User: The target is a lytic transglycosylase from Alphaproteobacteria.

Target sequence: MIANLLSLVFIALQAAPGATDAAPPASAAVQTPSPLPADQQGALRCSAAFALIADRQRQGDEAALAYPPLGERGREFFVQSGARLMDDAGLTRETIALRMRVEANRILEEGSLDEIMPPCLLLLEASGL

Starting nanobody, numbered sequentially: EVQLVESGGGLVQPGGSLTLSCAASGSTSSIISMAWYRQAPGKKRELVAEIWNFGLTFYMDSVKGRFTISRDNAKNSVYLQMNSLRAEDTAVYYCAAWVLVSRTKAEEHWGQGTLVTVSS

Structure prediction before any mutation:
């Protein structure tokens, strides 16, 4: 049965030969989609950042607990932002989920979470949530 | 290492219901999100539904209103309630988890798949 997972990895999609030797989870990796306008890309990035912080808060991480609680507020921000992305950019829910996963991975690889949180919190407050 | 165990697949008539379950086990540090994918014969694998660690959910358009994803955080488990099933929902369904394994790395883990057949 584990072989089926590996089959799916092989079949997927993954066409980029050089990337497989360096990439973490290559088989399920979303190809980098076309860039979104900066405000839409920022909404996805902030949503991913809130999800990462909320997870660390749940685990009791001291640095994450210094931020406001983001379990509910982060979810509401993403729902509000996602609805606008579907309306304005024509994105499907599936595409939004995949793009958010890409953003979360990018934040982790860059180590940029604490850098982006202050502007993301300003955006969250501005949204009235 | 993380292992995902799926259950709940089977044969059902059109209009019927099934509940899929997926439990994560092993040495995990945290799960960022859990998701259900499906793959019908001869088709590409597609994301069906995803749930993030604070309850944020996504659904593909064709299942919205019919499928509900939910999570039990204490058990590191995810469920997919599938109602009003149609022949087009026939596929192998795979559970996936996006797991934060260090402060700088996340890994995707997959279950073995469970077959759902919707047939008269």
């Amino acid at each position: 049965m584990i072989a089926n997972l590996l089959s799916l990895v092989f079949i997927a999609l993954q066409a980029a030969p050089g990337a497989t030797d360096a990439a973490p989870p290559a088989s399920a990796a979303v190809q980098t989609p076309s860039p979104l306008p900066a405000d839409q890309q920022g909404a996805l990035r902030c949503s991913a950042a809130f999800a990462l912080i909320a997870d660390r808060q749940r685990q009791g991480d001291e640095a994450a607990l210094a931020y406001p609680p983001l379990g509910e507020r982060g979810r509401e921000f993403f729902v509000q932002s996602g609805a606008r992305l579907m309306d304005d950019a024509g994105l499907t829910r599936e595409t939004i989920a995949l793009r958010m996963r890409v953003e979360a991975n990018r934040i982790l690889e860059e180590g940029s979470l604490d850098e982006i949180m202050p502007p993301c919190l300003l955006l969250l407050e501005a949204s009235g949530l | 290492e993380v292992q995902l165990v799926e259950s709940g697949g089977g044969l059902v008539q059109p209009g019927g219901s099934l509940t899929l379950s997926c439990a994560a086990s092993g040495s995990t540090s945290s799960i960022i999100s859990m998701a259900w994918y499906r793959q019908a014969p001869g088709k590409k694998r597609e994301l069906v539904a995803e749930i993030w660690n604070f309850g944020l959910t996504f659904y593909m358009d064709s299942v919205k209103g019919r499928f509900t994803i939910s999570r039990d955080n204490a058990k590191n488990s995810v469920y997919l309630q599938m109602n009003s099933l149609r022949a087009e929902d026939t596929a192998v369904y795979y559970c996936a988890a996006w797991v934060l394994v260090s402060r700088t790395k996340a890994e995707e883990h997959w279950g073995q798949g469970t077959l759902v057949t919707v047939s008269s």

Expert: All structures and outcomes here are computed predictions, not measurements, and real binding may differ.

User: What does R103A do to the nanobody?

Expert: It is predicted to impair binding. Arg103 in CDR3 forms a salt bridge with target Asp61 and a backbone hydrogen bond to target Arg56, despite their like charges. The alanine variant cannot be placed reliably, plausibly because the salt bridge is gone. The starting design remains the reference.

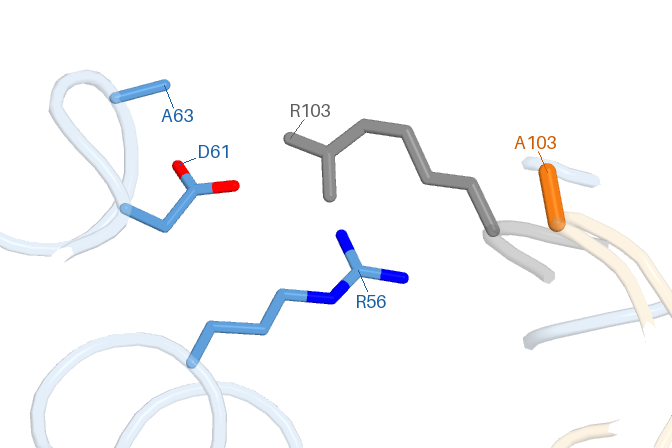
R103A overlaid on the reference pose, with the old side chain gray, the new one orange, and target Arg56, Asp61 and Ala63 blue. Each close-up shows one of several predicted models, with close polar atoms joined by dashes; the text counts only contacts that most of the models share.

User: And W52L?

Expert: This swap is a predicted loss. Trp52 in CDR2 rests against target Ala51, Met100 and Arg101. No dependable pose emerges with leucine, which is probably too small to span the surface that the indole ring covers.

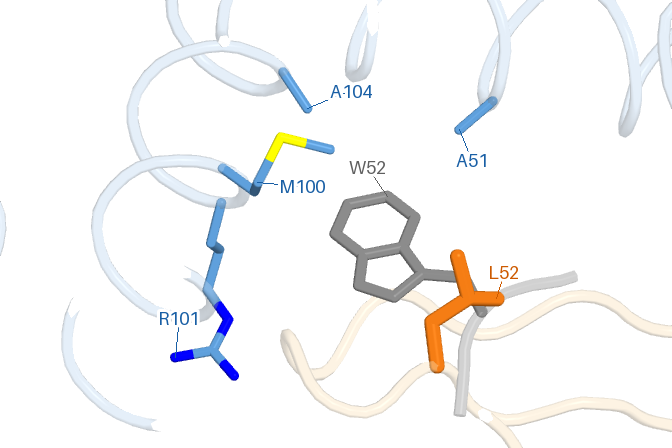
W52L beside target Ala51, Met100 and Arg101.

User: How does T104R fare?

Expert: It is predicted to improve binding and becomes the reference. Thr104 in CDR3 only grazes target Leu108 and Glu109, whereas arginine hydrogen-bonds to the backbone of target Glu109 and Glu110 and lies against Gly111. Its reach and hydrogen-bond donors may suit this helix end. Elsewhere, binder Asp61 gains a salt bridge with target Arg93, while some contacts with target Leu52 and Asp55 disappear, so the cause may not be purely local.

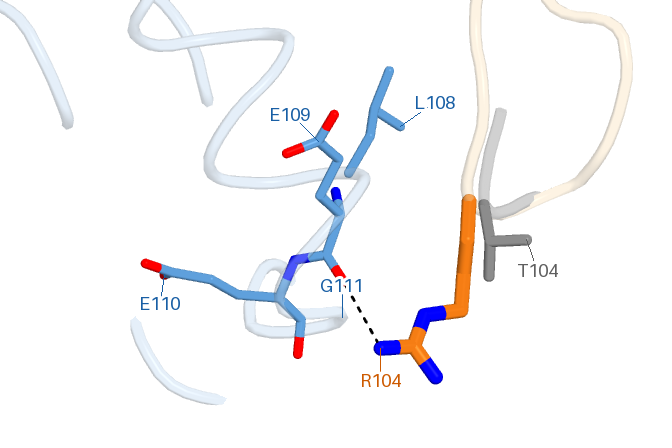
T104R with target Leu108, Glu109, Glu110 and Gly111.

User: What about R103K+R104V+A106V+E108Y?

Expert: The predicted loss is large. In the reference's CDR3, Arg103 and Glu108 form salt bridges with target Asp61 and Arg101 respectively, Arg104 bonds to the target backbone, and Ala106 makes scant contact. The variant has no reliable pose. Disturbing several polar contacts together may be responsible, but no single swap can be blamed.

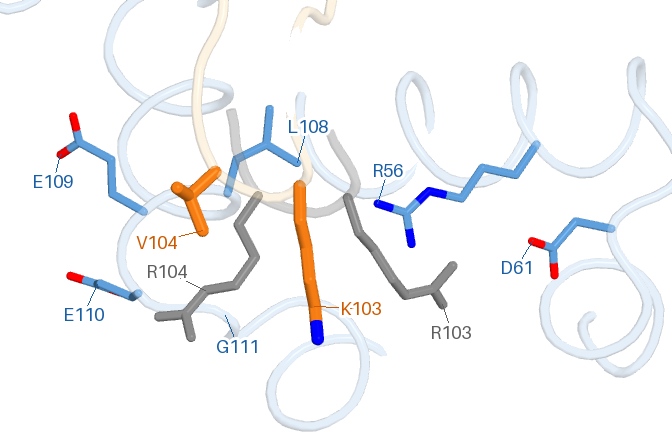
R104V and R103K near target Arg56, Asp61, Glu109 and Glu110.

User: What happens with W98F+R104N+A106G+E108L?

Expert: The combination is predicted to be neutral, so the reference stays. Trp98 in CDR3 touches target Arg101, Ala104 and Asn105, while phenylalanine keeps only Arg101. Binder Leu108 replaces the salt bridge to that arginine with packing, and binder Leu100 loses target Leu108. Meanwhile, the backbones of binder Asn104 and Gly106 hydrogen-bond to target Glu109 and Asn105 respectively, perhaps offsetting those losses.

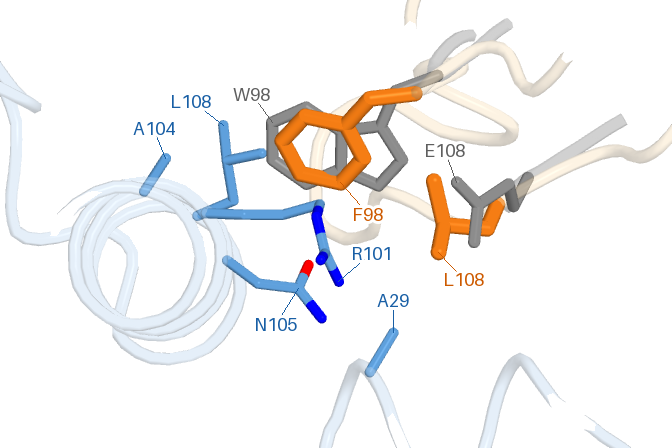
W98F and E108L with target Arg101, Ala104 and Asn105.

User: And F58N+W98F+R104T+E108L?

Expert: This set is predicted to be deleterious, and its placement is uncertain. It shares W98F and E108L with the previous variant, which casts suspicion on F58N. Phe58 in CDR2 covers a hydrophobic patch of target Phe78, Ile96 and Ala97, a poor match for small, polar asparagine. However, binder positions 104 and 106 also differ, so that remains an inference.

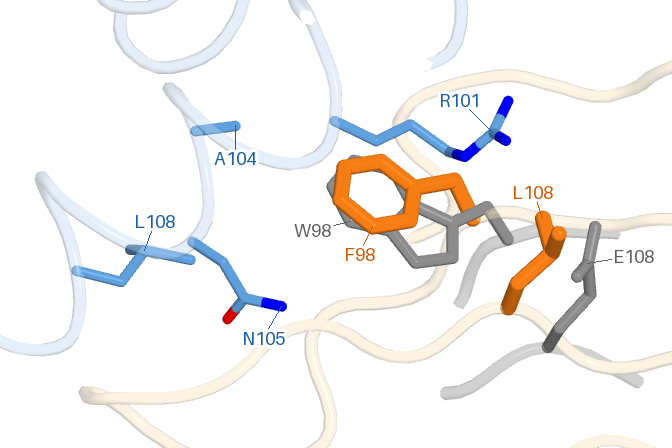
W98F and E108L near target Arg101, Asn105 and Leu108.

User: How about F54W+R104K+K105W+A106Y?

Expert: It is predicted to impair binding severely. Phe54 in CDR2 nestles among target Ala51, Ala54, Gly74 and Arg75, where tryptophan may be too bulky. In CDR3, Arg104 gives way to a residue with fewer hydrogen-bond donors, and large rings replace Lys105 and Ala106, which only skim target Leu108. Without a trustworthy pose, these effects cannot be separated.

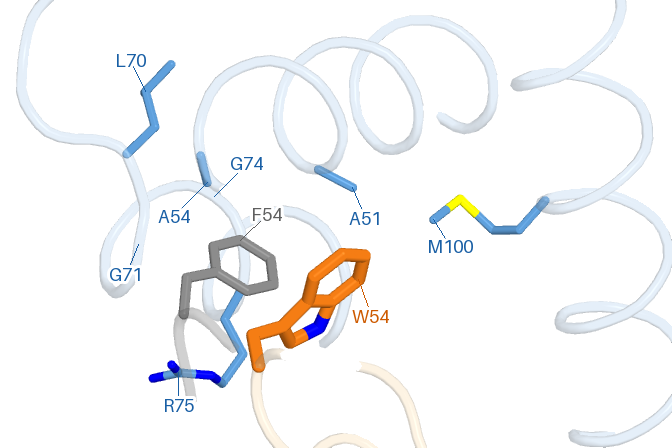
F54W among target Ala51, Ala54, Gly74 and Arg75.

User: What does L56G do?

Expert: It brings a large predicted gain and is carried forward. Leu56 in CDR2 leans on target Arg75 and Phe78, which glycine hardly reaches. In CDR1, Ser30 gains hydrogen bonds to target Asp55 and Gln59, and Ile32 regains target Leu52. Hydrogen bonds from binder Asn53 to target Asp55 and from binder Arg104 to target Glu110 are lost. The local contacts do not explain the gain, but glycine's small size and backbone freedom may let the loops settle better.

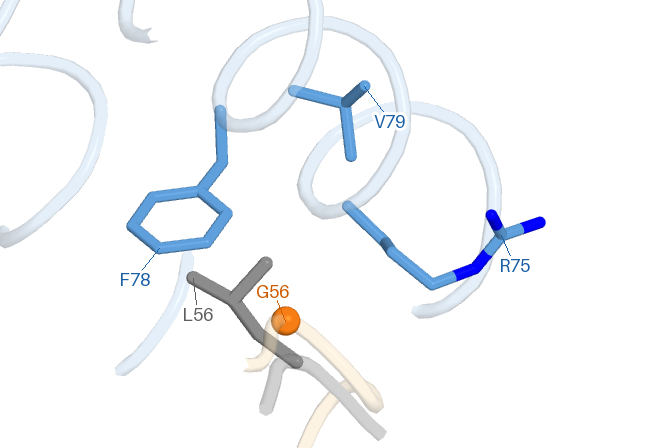
L56G beside target Arg75, Phe78 and Val79.

User: What about W52Y+F54V+F58R+L100H?

Expert: These swaps are predicted to be strongly deleterious, leaving no credible pose. Binder Trp52, Phe54 and Phe58 together cover a largely nonpolar surface including target Ala51, Phe78, Ile96 and Met100, while Leu100 in CDR3 meets target Leu108. Smaller or more polar replacements probably dismantle that packing, though their individual shares are unknown.

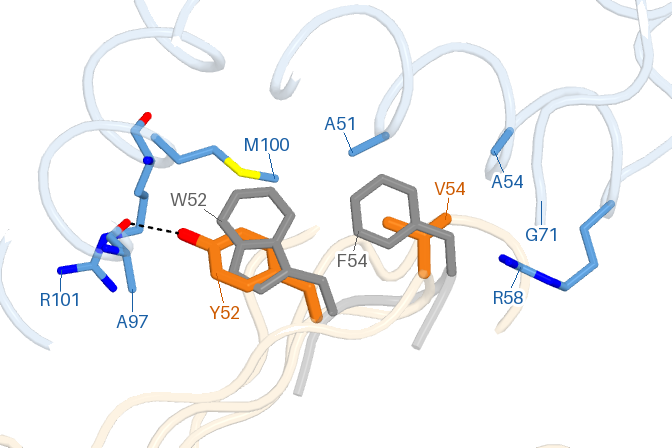
F54V and W52Y with target Ala51, Ala54, Met100 and Arg101.

User: And N53S?

Expert: Predicted binding is essentially unchanged, and the swap is not kept. Asn53 in CDR2 hydrogen-bonds to the backbone of target Ala51, whereas serine bonds to target Asp55. This looks like an even trade, as do the changes nearby: binder Trp52 picks up target Phe78, for example, while binder Ser30 loses its bond to target Gln59.

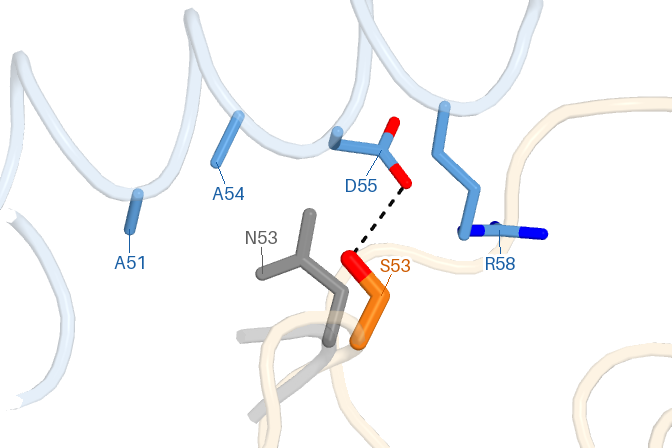
N53S near target Ala51, Asp55 and Arg58.

User: How does I32L+S33T+N53S+W98F compare?

Expert: It is predicted to be beneficial and becomes the reference. In CDR1, Leu32 keeps isoleucine's contacts with target Leu52 and Asp55, while Thr33, with its extra methyl group, packs against target Arg101, which serine scarcely reaches. Binder Ser53 bonds to target Asp55, and the smaller binder Phe98 retains only target Asn105. Binder Ser30 and Tyr37 gain hydrogen bonds to target Arg58 and Arg101 respectively. N53S alone is neutral, so the other swaps presumably contribute, but none is isolated.

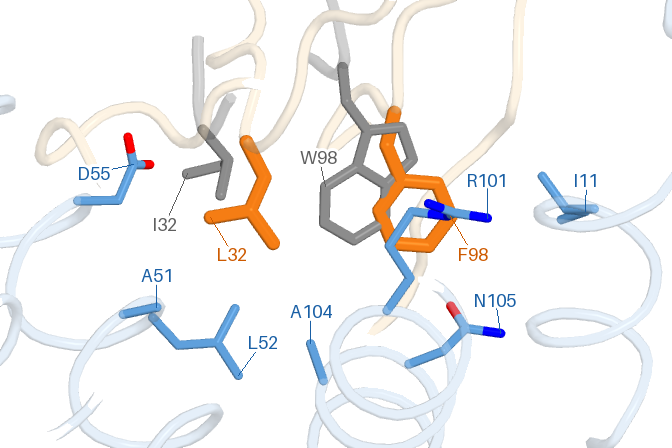
W98F and I32L with target Leu52, Asp55, Arg101 and Asn105.

User: What does E108L do by itself?

Expert: Alone, it is a predicted loss. In this reference, Glu108 in CDR3 lies against target Ile11 instead of pairing with target Arg101. Leucine gives up that contact and only brushes Arg101, and binder Glu50 stops packing against the same arginine, although binder Phe98 and Leu100 gain contacts. Since the swap also appears in a neutral combination, its cost may depend on its neighbours.

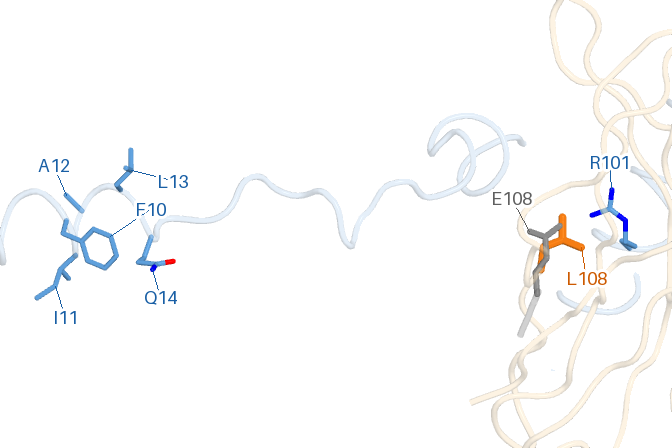
E108L near target Ile11 and Arg101.

User: And E50Y?

Expert: Binding is predicted to be greatly impaired. Glu50 in CDR2 both packs against target Arg101 and forms a salt bridge with it. Tyrosine removes the charge and adds bulk, either of which could explain why no convincing pose is found.

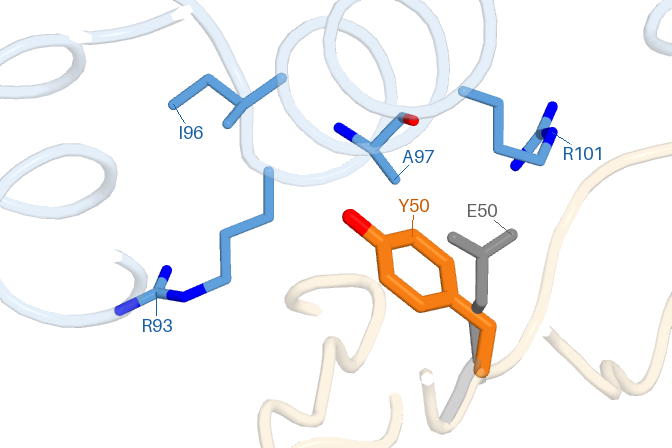
E50Y overlaid on the reference pose, with target Arg93, Ala97 and Arg101.

User: What happens with R104T?

Expert: It is predicted to be neutral, and the reference keeps arginine. Binder Arg104 bonds to the backbone of target Leu108 and Glu109, residues that threonine merely grazes. The pose shifts, however, and binder Ser30 gains a hydrogen bond to target Gln59. Arginine's earlier advantage thus seems to depend on the rest of the interface.

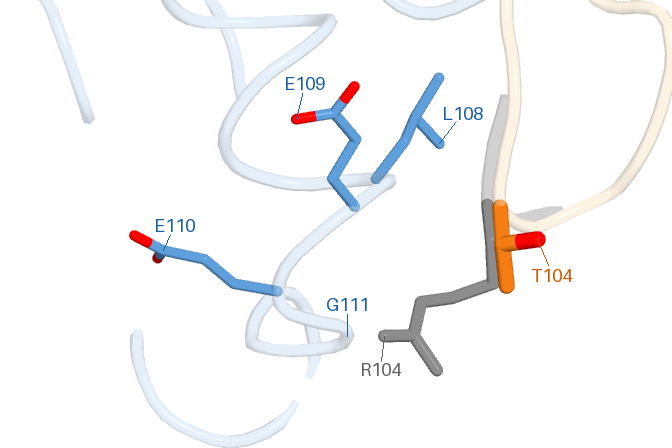
R104T beside target Leu108, Glu109 and Gly111.

User: How about T33Y?

Expert: That swap is predicted to be deleterious. Tyrosine at this CDR1 position still contacts target Arg101, but the nanobody moves and its framework Tyr37 loses the hydrogen bond to that arginine. The larger ring probably crowds the site.

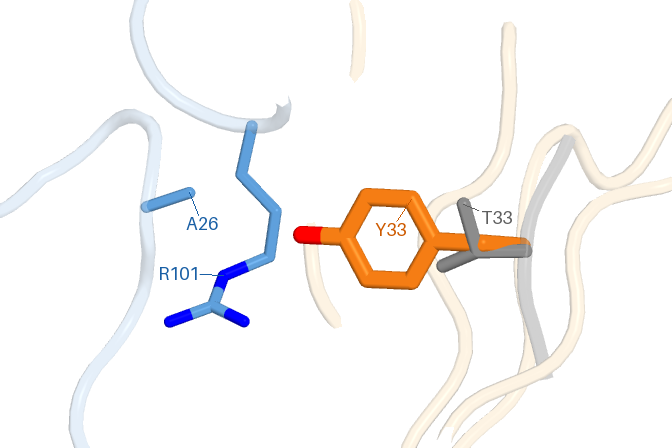
T33Y with target Ala26 and Arg101.

User: Which design ranks best overall?

Expert: The one carrying I32L+S33T+N53S+L56G+W98F+T104R, with a large predicted gain over the start and a confidently modelled interface.

Its sequence: EVQLVESGGGLVQPGGSLTLSCAASGSTSSILTMAWYRQAPGKKRELVAEIWSFGGTFYMDSVKGRFTISRDNAKNSVYLQMNSLRAEDTAVYYCAAFVLVSRRKAEEHWGQGTLVTVSS

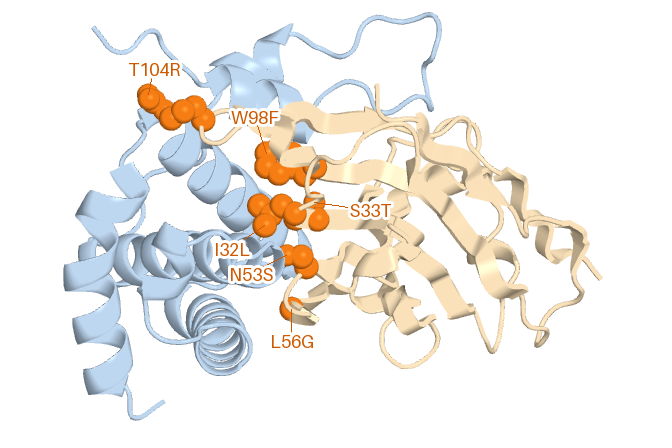
The whole final complex, with the target pale blue, the binder pale orange, and side chains that differ from the start as orange spheres.

User: What does this target want from a binder?

Expert: The predictions favor an aromatic CDR2 core, with Trp52, Phe54 and Phe58 covering the helical surface around target Ala51, Phe78 and Met100, and glycine rather than leucine at binder position 56. Target Arg101 is best met by a negative charge at binder position 50, supported by compact Thr33 and hydrogen-bonding Tyr37.

Around that core, the binder's small polar Ser30 and Ser53 suit target Asp55, its aliphatic Leu32 suits target Leu52, and its Arg103 pairs with target Asp61. Binder Arg104 and Glu108 appear helpful in some settings, and either phenylalanine or tryptophan seems workable at position 98.

The predictions argue against shrinking binder Trp52 to leucine or Arg103 to alanine, placing bulky tyrosine at position 33 or 50, and replacing the CDR2 aromatics together.